The site on this Enterococcus cold-shock domain family protein posed a mixed chemical problem. Its strands exposed aliphatic and aromatic side chains among acidic and basic ones, so a nanobody had to cover nonpolar surface while finding partners for the charges and backbone groups that it took out of water.

Target sequence: MKTGTVKSFNHKRGYGFIIAEDGSEIFVHQTGICMPGFRKLLEGQAVEYETAEYEGRTKAVNVTVIE

Starting nanobody: QVQLQESGGGLVQPGGSLRLSCAASGFTFSDDAMYWVRQAPEKGLEWVSTILSKTGQGYYKDSVKGRFTVSRDNAKNTLYLQMNSLKPEDAAQYYCAKRDEERYPYSRRPNNFDYRGQGTQVTVSS

This is the structural model for those sequences.
Amino acid sequence: MKTGTVKSFNHKRGYGFIIAEDGSEIFVHQTGICMPGFRKLLEGQAVEYETAEYEGRTKAVNVTVIE
Amino acid sequence: QVQLQESGGGLVQPGGSLRLSCAASGFTFSDDAMYWVRQAPEKGLEWVSTILSKTGQGYYKDSVKGRFTVSRDNAKNTLYLQMNSLKPEDAAQYYCAKRDEERYPYSRRPNNFDYRGQGTQVTVSS
């Protein structure tokens, strides 16, 4: 489990990016958000997440907002 | 066309302070996250700080946390880096940078800096 910060989330397109601890930015699709209700992220939210590899690309999965 | 111009570098003693500025033009500054990166001799680019576009929240490399503060003035299209308690290892050419936010999501590399300015030199000597 890793921690990061939401850089951006495009609500219409259903994707965004998370700032990792090393400053890299990791793609997140709305289907990778594990929260009840609306699967949306807001700029500046702290999150926990895991990484998965798909077609040679790293994406965030199991993303949850932390307080 | 994107243009970024850094200023405010100089020579300081260890423990000293500098404030870097970056004048931005050619894009809607208030819509984009902005970045500070640096390059010491014989090293690659090193990420220093990110500042978010809407909240203005700053995020920092661990080695500069508590010493550096990133800020922005969206009305003046200007990015700042306040550097306090400078150490010899902070000596580098400092660049402001941004990423190209227009891309297809499935092919995008999330860790990329597409634009940077000419840089401003920070030298820390005893």
């Amino acid at each position: 489990m890793k921690t990061g910060t939401v850089k951006s989330f495009n609500h219409k397109r259903g994707y965004g990016f998370i700032i990792a601890e090393d400053g890299s930015e990791i793609f997140v699709h709305q289907t990778g958000i594990c929260m009840p209700g609306f699967r949306k992220l807001l700029e500046g939210q702290a999150v926990e997440y895991e990484t998965a590899e798909y077609e040679g690309r790293t994406k965030a999965v199991n993303v949850t907002v932390i307080e | 066309q994107v243009q970024l111009q850094e200023s405010g570098g100089g020579l300081v003693q260890p423990g000293g302070s500098l404030r870097l500025s970056c004048a931005a033009s050619g894009f809607t500054f208030s819509d984009d996250a902005m970045y500070w990166v640096r390059q010491a001799p014989e090293k690659g680019l090193e990420w220093v700080s990110t500042i978010l576009s809407k909240t203005g929240q700053g995020y920092y490399k661990d080695s500069v946390k508590g010493r550096f503060t990133v800020s922005r003035d969206n009305a003046k299209n200007t990015l700042y880096l306040q550097m306090n308690s400078l150490k010899p290892e902070d000596a580098a050419q400092y660049y402001c940078a941004k990423r190209d936010e227009e891309r297809y999501p499935y092919s995008r590399r999330p860790n990329n800096f597409d634009y940077r300015g000419q840089g401003t030199q920070v030298t820390v000597s005893s």

All structures and outcomes were computed, and none came from an assay. Residues were numbered sequentially along each chain, not by an antibody scheme.

In the starting model, the binder's CDR2 lay against target K7, I19 and E43, and its CDR3 reached target Y15, F17 and F27. Binder R99 and E101 formed salt bridges with target E25 and K7, respectively, and binder Y35 hydrogen-bonded to both.

Round 1 made the replacement E102D in CDR3, where the glutamate had no lasting contact with the target. The variant's predicted binding was stronger than that of the starting design. D102 only grazed target R13. The shorter side chain may have placed its charge better near that arginine, but so faint a contact did not explain the gain. E102D became the current lead.

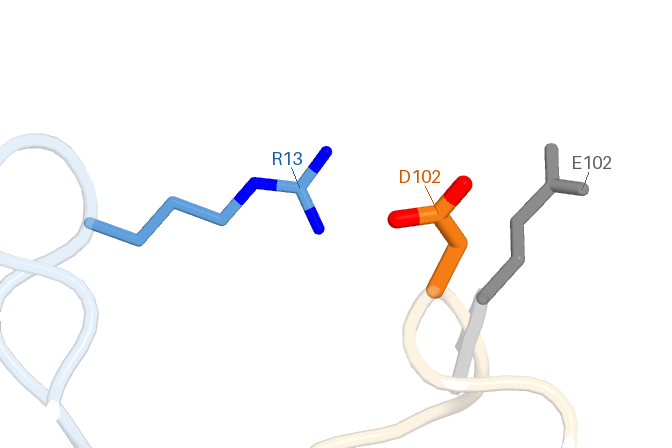
E102D is shown near target R13, with the old side chain gray, the new one orange and target residues blue. Only one of the repeated predictions is pictured each time, with dashes for its possible hydrogen bonds; a bond that most other predictions lack is treated as absent in the text.

Round 2 added L52R/S107Y. In CDR2, L52 had rested against target K7 and E43. In CDR3, S107 had touched target I26 and hydrogen-bonded to the backbone of target F27 and T58. The predicted outcome was a gain of affinity. R52 met target S8 and formed a salt bridge with target E43, while Y107 lay across target S24, I26 and T58. Binder W47 and T50 gained contact with target I19, and binder Q57 with target E43, although binder S53 and K54 lost their hydrogen bonds to that glutamate. Charge pairing and broader packing could both have helped, and this round did not separate them. Both replacements were carried forward.

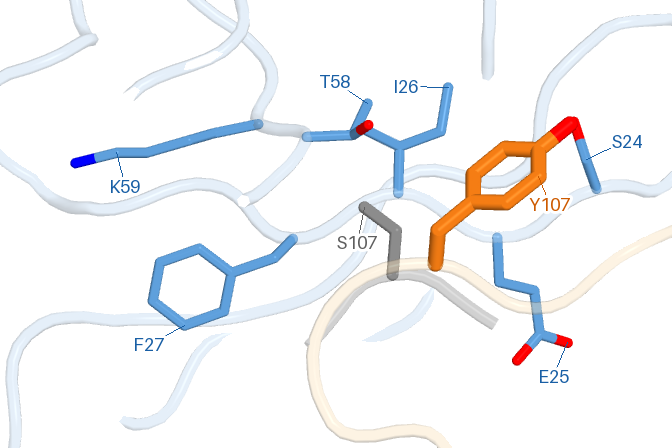
S107Y is shown with target S24, I26, F27 and T58.

Round 3 tried Y107S, taking the ring off target S24, I26 and T58 while keeping binder R52. The likely effect was that binding became much weaker than in the current lead. Serine recovered its hydrogen bonds to the target backbone, but binder W47 and T50 left target I19, and R52 left target S8. This reversion isolated the value of Y107 and suggested that its broad packing outweighed the serine's hydrogen bonds, perhaps by also seating the rest of the binder. Y107 stayed.

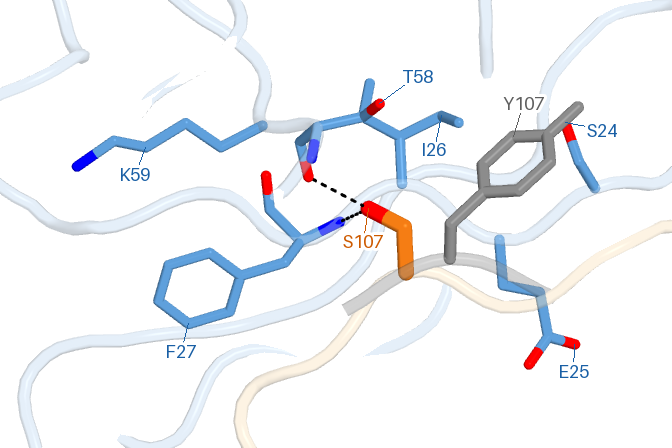
Y107S is shown with target S24, I26, F27 and T58.

Round 4 tested Y106T in CDR3. The tyrosine had lain against target F27 and R57, with a hydrogen bond to that arginine and a backbone-to-backbone one to the phenylalanine. On this target, the replacement was a probable large impairment. The variant could not be placed reliably, so its contacts were unknown. A short, branched threonine presumably could not supply the flat face that a ring offers to phenylalanine and arginine. The current lead was unchanged.

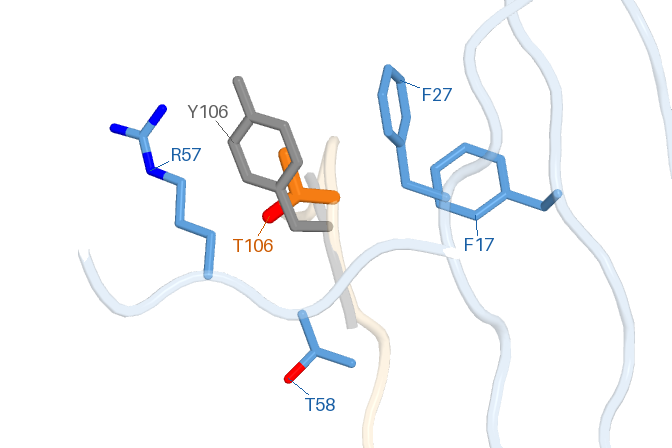
Y106T is shown with target F17, F27, R57 and T58.

Round 5 tested Y59E in CDR2. In the current lead, Y59 had covered target T5, V6, K7 and I19 and hydrogen-bonded to the backbone of target V6 and K7. The replacement was predicted to favor complex formation. E59 still touched target T5 and I19, and binder R52 took over the hydrogen bonds to that stretch of backbone. R52 gave up its salt bridge with target E43 and its contact with target S8, and binder W47 left target I19. The smaller, acidic side chain may have made room for the arginine and helped orient it toward the strand. Y59E joined E102D/L52R/S107Y in the current lead.

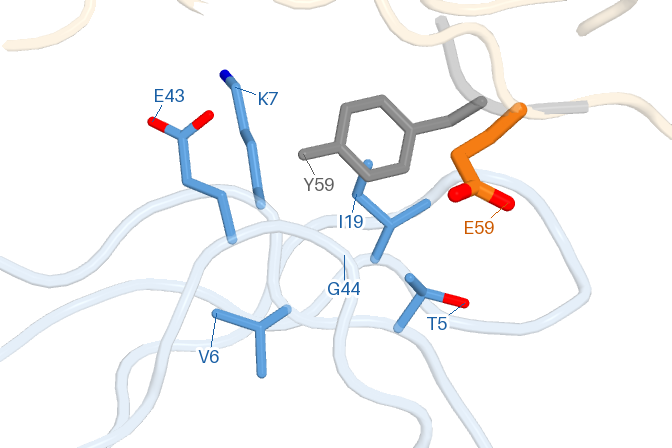
Y59E is shown with target T5, V6, K7 and I19.

Round 6 tried Y106M, replacing the binder tyrosine that leaned on target F27 and R57 and paired with the F27 backbone. Modelled binding was far weaker than that of the current lead. M106 still reached target R57 but lost both interactions with target F27, and a new contact between binder T55 and target E43 did not compensate. A flexible hydrophobic chain was apparently a poor substitute for the ring, and Y106 was kept.

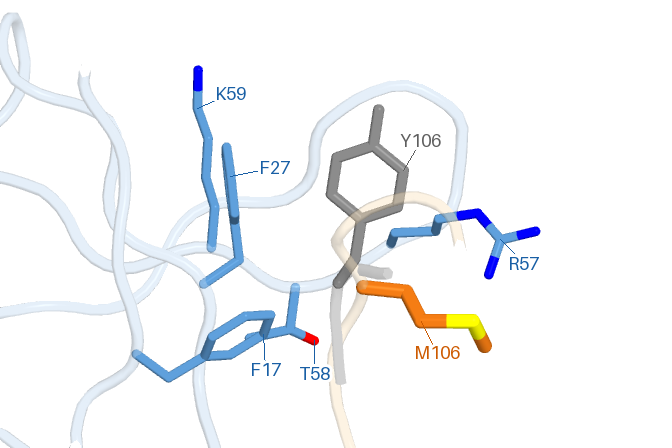
Y106M is shown with target F17, F27, R57 and T58.

Round 7 tested K54Y in CDR2, where the lysine had only brushed target E43. The prediction was a large loss of affinity. Yet Y54 settled against target E43, and the backbones of binder Y54 and T55 both hydrogen-bonded to it, so the contacts did not account for the result. Removing a positive charge beside an acidic residue was one possible cost. K54 was retained.

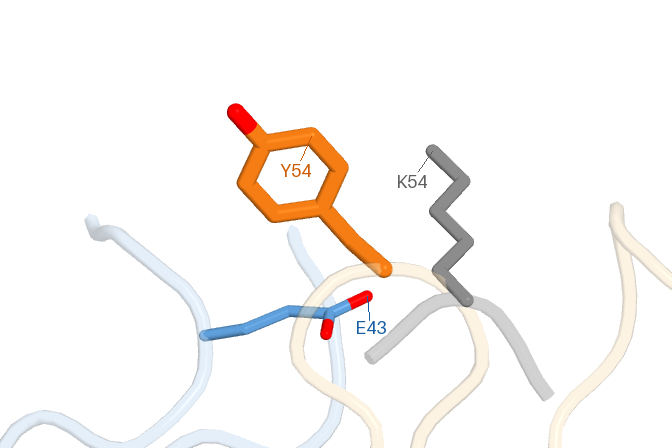
K54Y is shown beside target E43.

Round 8 applied Y107S to the current lead, which now carried E59 and still had Y107 over target S24, I26 and T58. The expected effect was that binding became much weaker. This time no dependable arrangement of the complex emerged. Agreement with round 3 suggested that the ring's packing mattered with either residue at binder position 59, and the replacement was dropped.

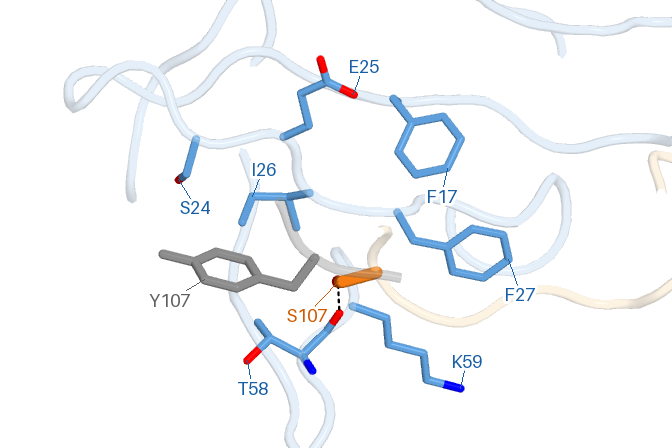
Y107S is shown with target F17, S24, I26, F27 and T58.

Round 9 tried T55Y in CDR2, at a threonine in marginal contact with target E43. The calculation pointed to a severe impairment. The variant's position on the target was uncertain, which left no contacts to interpret. A bulky ring may have crowded the interface edge or altered the loop's shape. T55 remained.

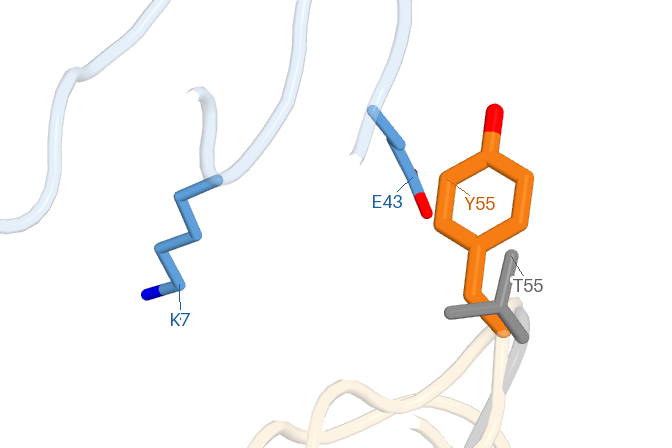
T55Y is laid onto the earlier design's pose, near target K7 and E43.

Round 10 combined Y104G/Y107E in CDR3. Y104 had skimmed target F17, while Y107 had covered target S24, I26 and T58. The pair was predicted to strongly disfavor complex formation, and it gave no trustworthy binding geometry. Glycine could have loosened the loop, and glutamate would have put a charge against the nonpolar target I26. Their shares of the loss could not be separated, and neither was kept.

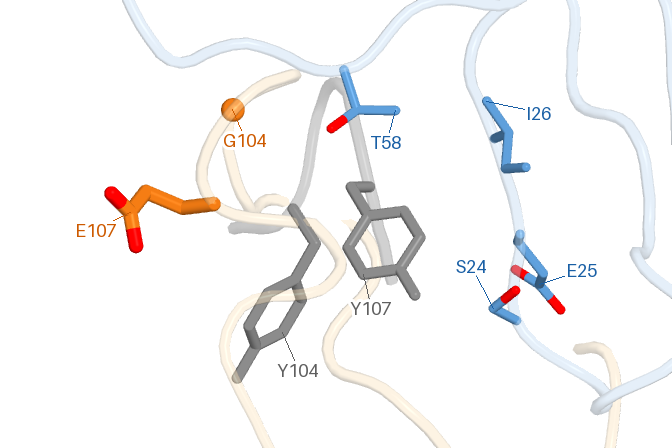
Y104G/Y107E is laid onto the earlier design's pose, with target S24, E25, I26 and T58.

Round 11 tested Q57D/E59Y in CDR2. Binder Q57 had just reached target G44, and E59 had sat against target T5 and I19. Computed binding was weaker than that of the current lead. D57 made no persistent contact, while Y59 touched target T5 and I19 and hydrogen-bonded to the backbone of target V6. Binder R52 lost its bonds to the backbone of target V6 and K7 and returned to its salt bridge with target E43. This mirrored round 5 and suggested that tyrosine and arginine competed for the same backbone, although D57 could also have contributed. The current lead stood.

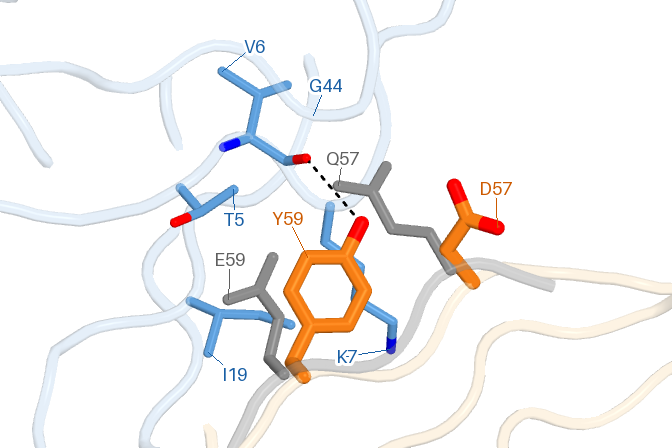
Q57D/E59Y is shown with target T5, V6, K7, I19 and G44.

Round 12 tried Y106L at the binder position that met target F27 and R57. The predicted outcome was a large loss of affinity, with no well-defined placement on the target. Leucine, like methionine, offered hydrophobic bulk without a flat ring or a hydroxyl, so the position seemed to need more than nonpolar character. Y106 stayed.

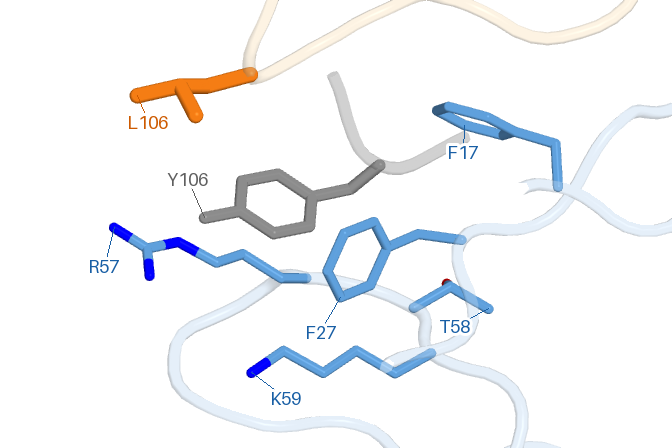
Y106L is laid onto the earlier design's pose, with target F17, F27, R57 and T58.

Round 13 tested Y104N, changing only the binder tyrosine that lightly touched target F17. The likely effect was that binding became weaker. N104 held no regular contact with the target, although binder T55 gained packing and a backbone hydrogen bond with target E43. The small lost contact explained little, and the ring may instead have supported the shape of CDR3. The replacement was not carried forward.

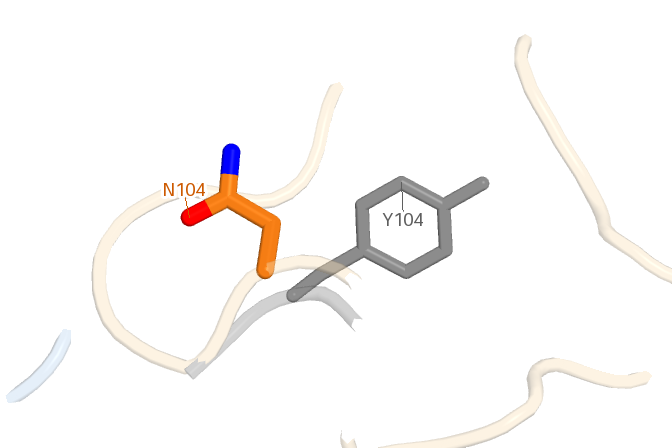
Y104N is shown with no target residue close enough to be drawn.

Round 14 paired T50N/P110S. In CDR2, T50 had rested on target I19, and in CDR3, P110 had fitted against target D22, G23 and S24. On this target, the pair was a probable large impairment, and the complex could not be modelled with confidence. Asparagine may have suited the isoleucine poorly, and serine may have removed both the packing and the rigidity of proline. Either could have caused the loss, and both were discarded.

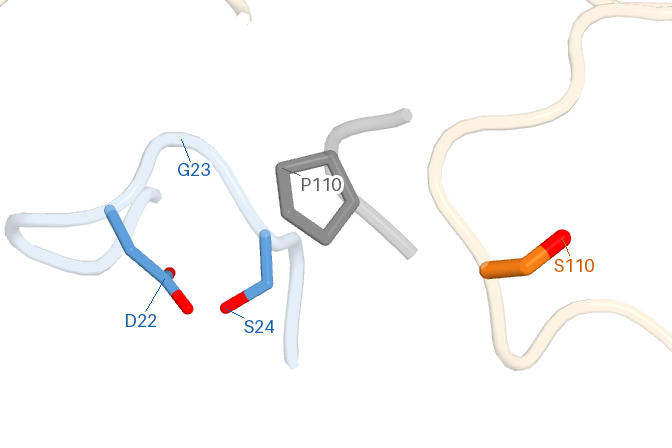
P110S is laid onto the earlier design's pose, with target D22, G23 and S24.

Round 15 combined Y107N/P110S. Binder Y107 had covered target S24, I26 and T58, and P110 the adjoining target D22, G23 and S24. These replacements were expected to strongly disfavor complex formation. No reliable bound structure was obtained. Two small polar residues probably could not cover the surface that the two rings had occupied, but the proline's own contribution remained unresolved because P110S was never tested alone. The current lead was kept.

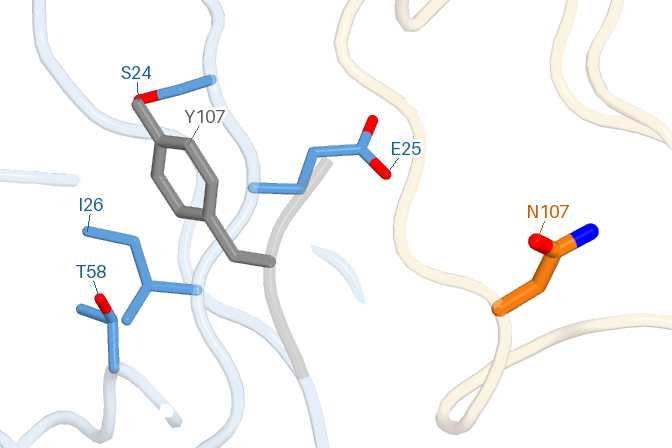
Y107N is laid onto the earlier design's pose, with target S24, E25, I26 and T58.

Round 16 tested P105I/R108K in CDR3. P105 had made glancing contact with target F17 and F27. R108 had lain against target F17 and E25, holding the latter by a salt bridge and a backbone-to-backbone hydrogen bond, despite the like charge of target K7 nearby. Predicted binding was weaker than that of the current lead. I105 met target Y15 and F27, but K108 touched only target T58, and binder Y106 lost its backbone bond to target F27 and its contact with target R57. Binder T55 and R99 gained packing with target E43 and E25, respectively. Binder R109 approached target K7, while binder E101 was no longer close to target E25. The loop seemed to have slipped from its backbone pairing, through either replacement or both, and neither was kept.

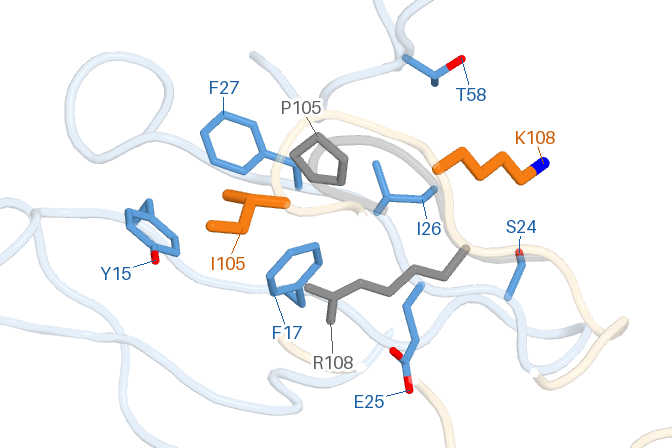
P105I/R108K is shown with the old binder laid onto the new pose, near target Y15, F17, E25, F27 and T58.

The best design overall was the lead from round 5, L52R/Y59E/E102D/S107Y. It was predicted to bind far better than the starting nanobody, with moderate confidence in the modelled interface.

Final sequence: QVQLQESGGGLVQPGGSLRLSCAASGFTFSDDAMYWVRQAPEKGLEWVSTIRSKTGQGEYKDSVKGRFTVSRDNAKNTLYLQMNSLKPEDAAQYYCAKRDEDRYPYYRRPNNFDYRGQGTQVTVSS

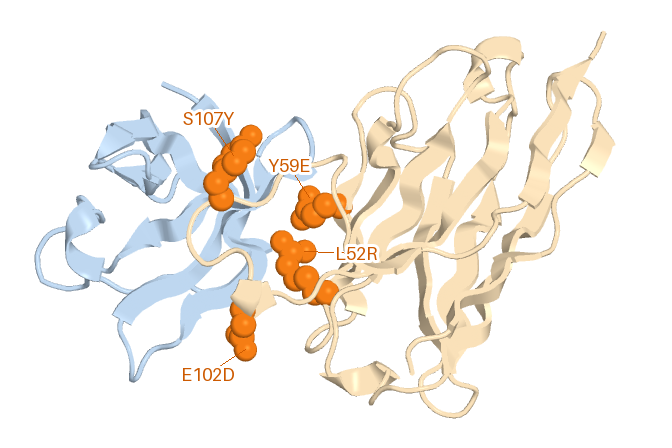
The whole final complex is shown with the target pale blue, the binder pale orange and the side chains that differ from the start as orange spheres.

The predictions favored a CDR3 that paired its backbone with target E25 and F27 and presented two tyrosines: Y106 against target F27 and R57, and Y107 across target S24, I26 and T58. They also favored keeping binder R108 at target E25 and F17, P110 at target D22 to S24, and T50 at target I19, though these were changed only in pairs. In CDR2, the preferred combination was R52 bonded to the backbone of target V6 and K7, with glutamate rather than tyrosine at binder position 59. Aspartate was preferred to glutamate at binder position 102. Binder Y35, R99 and E101 supplied polar partners for target K7 and E25, and binder W47 covered target D22 and G23, but none of these was varied.

The predictions argued against threonine, methionine or leucine at binder position 106, and against serine at 107, where asparagine and glutamate also fared poorly within pairs. At the binder's rim, they disfavored giving up Y104 or putting tyrosine in place of K54 or T55, so a residue that hardly met the target was not necessarily free to change.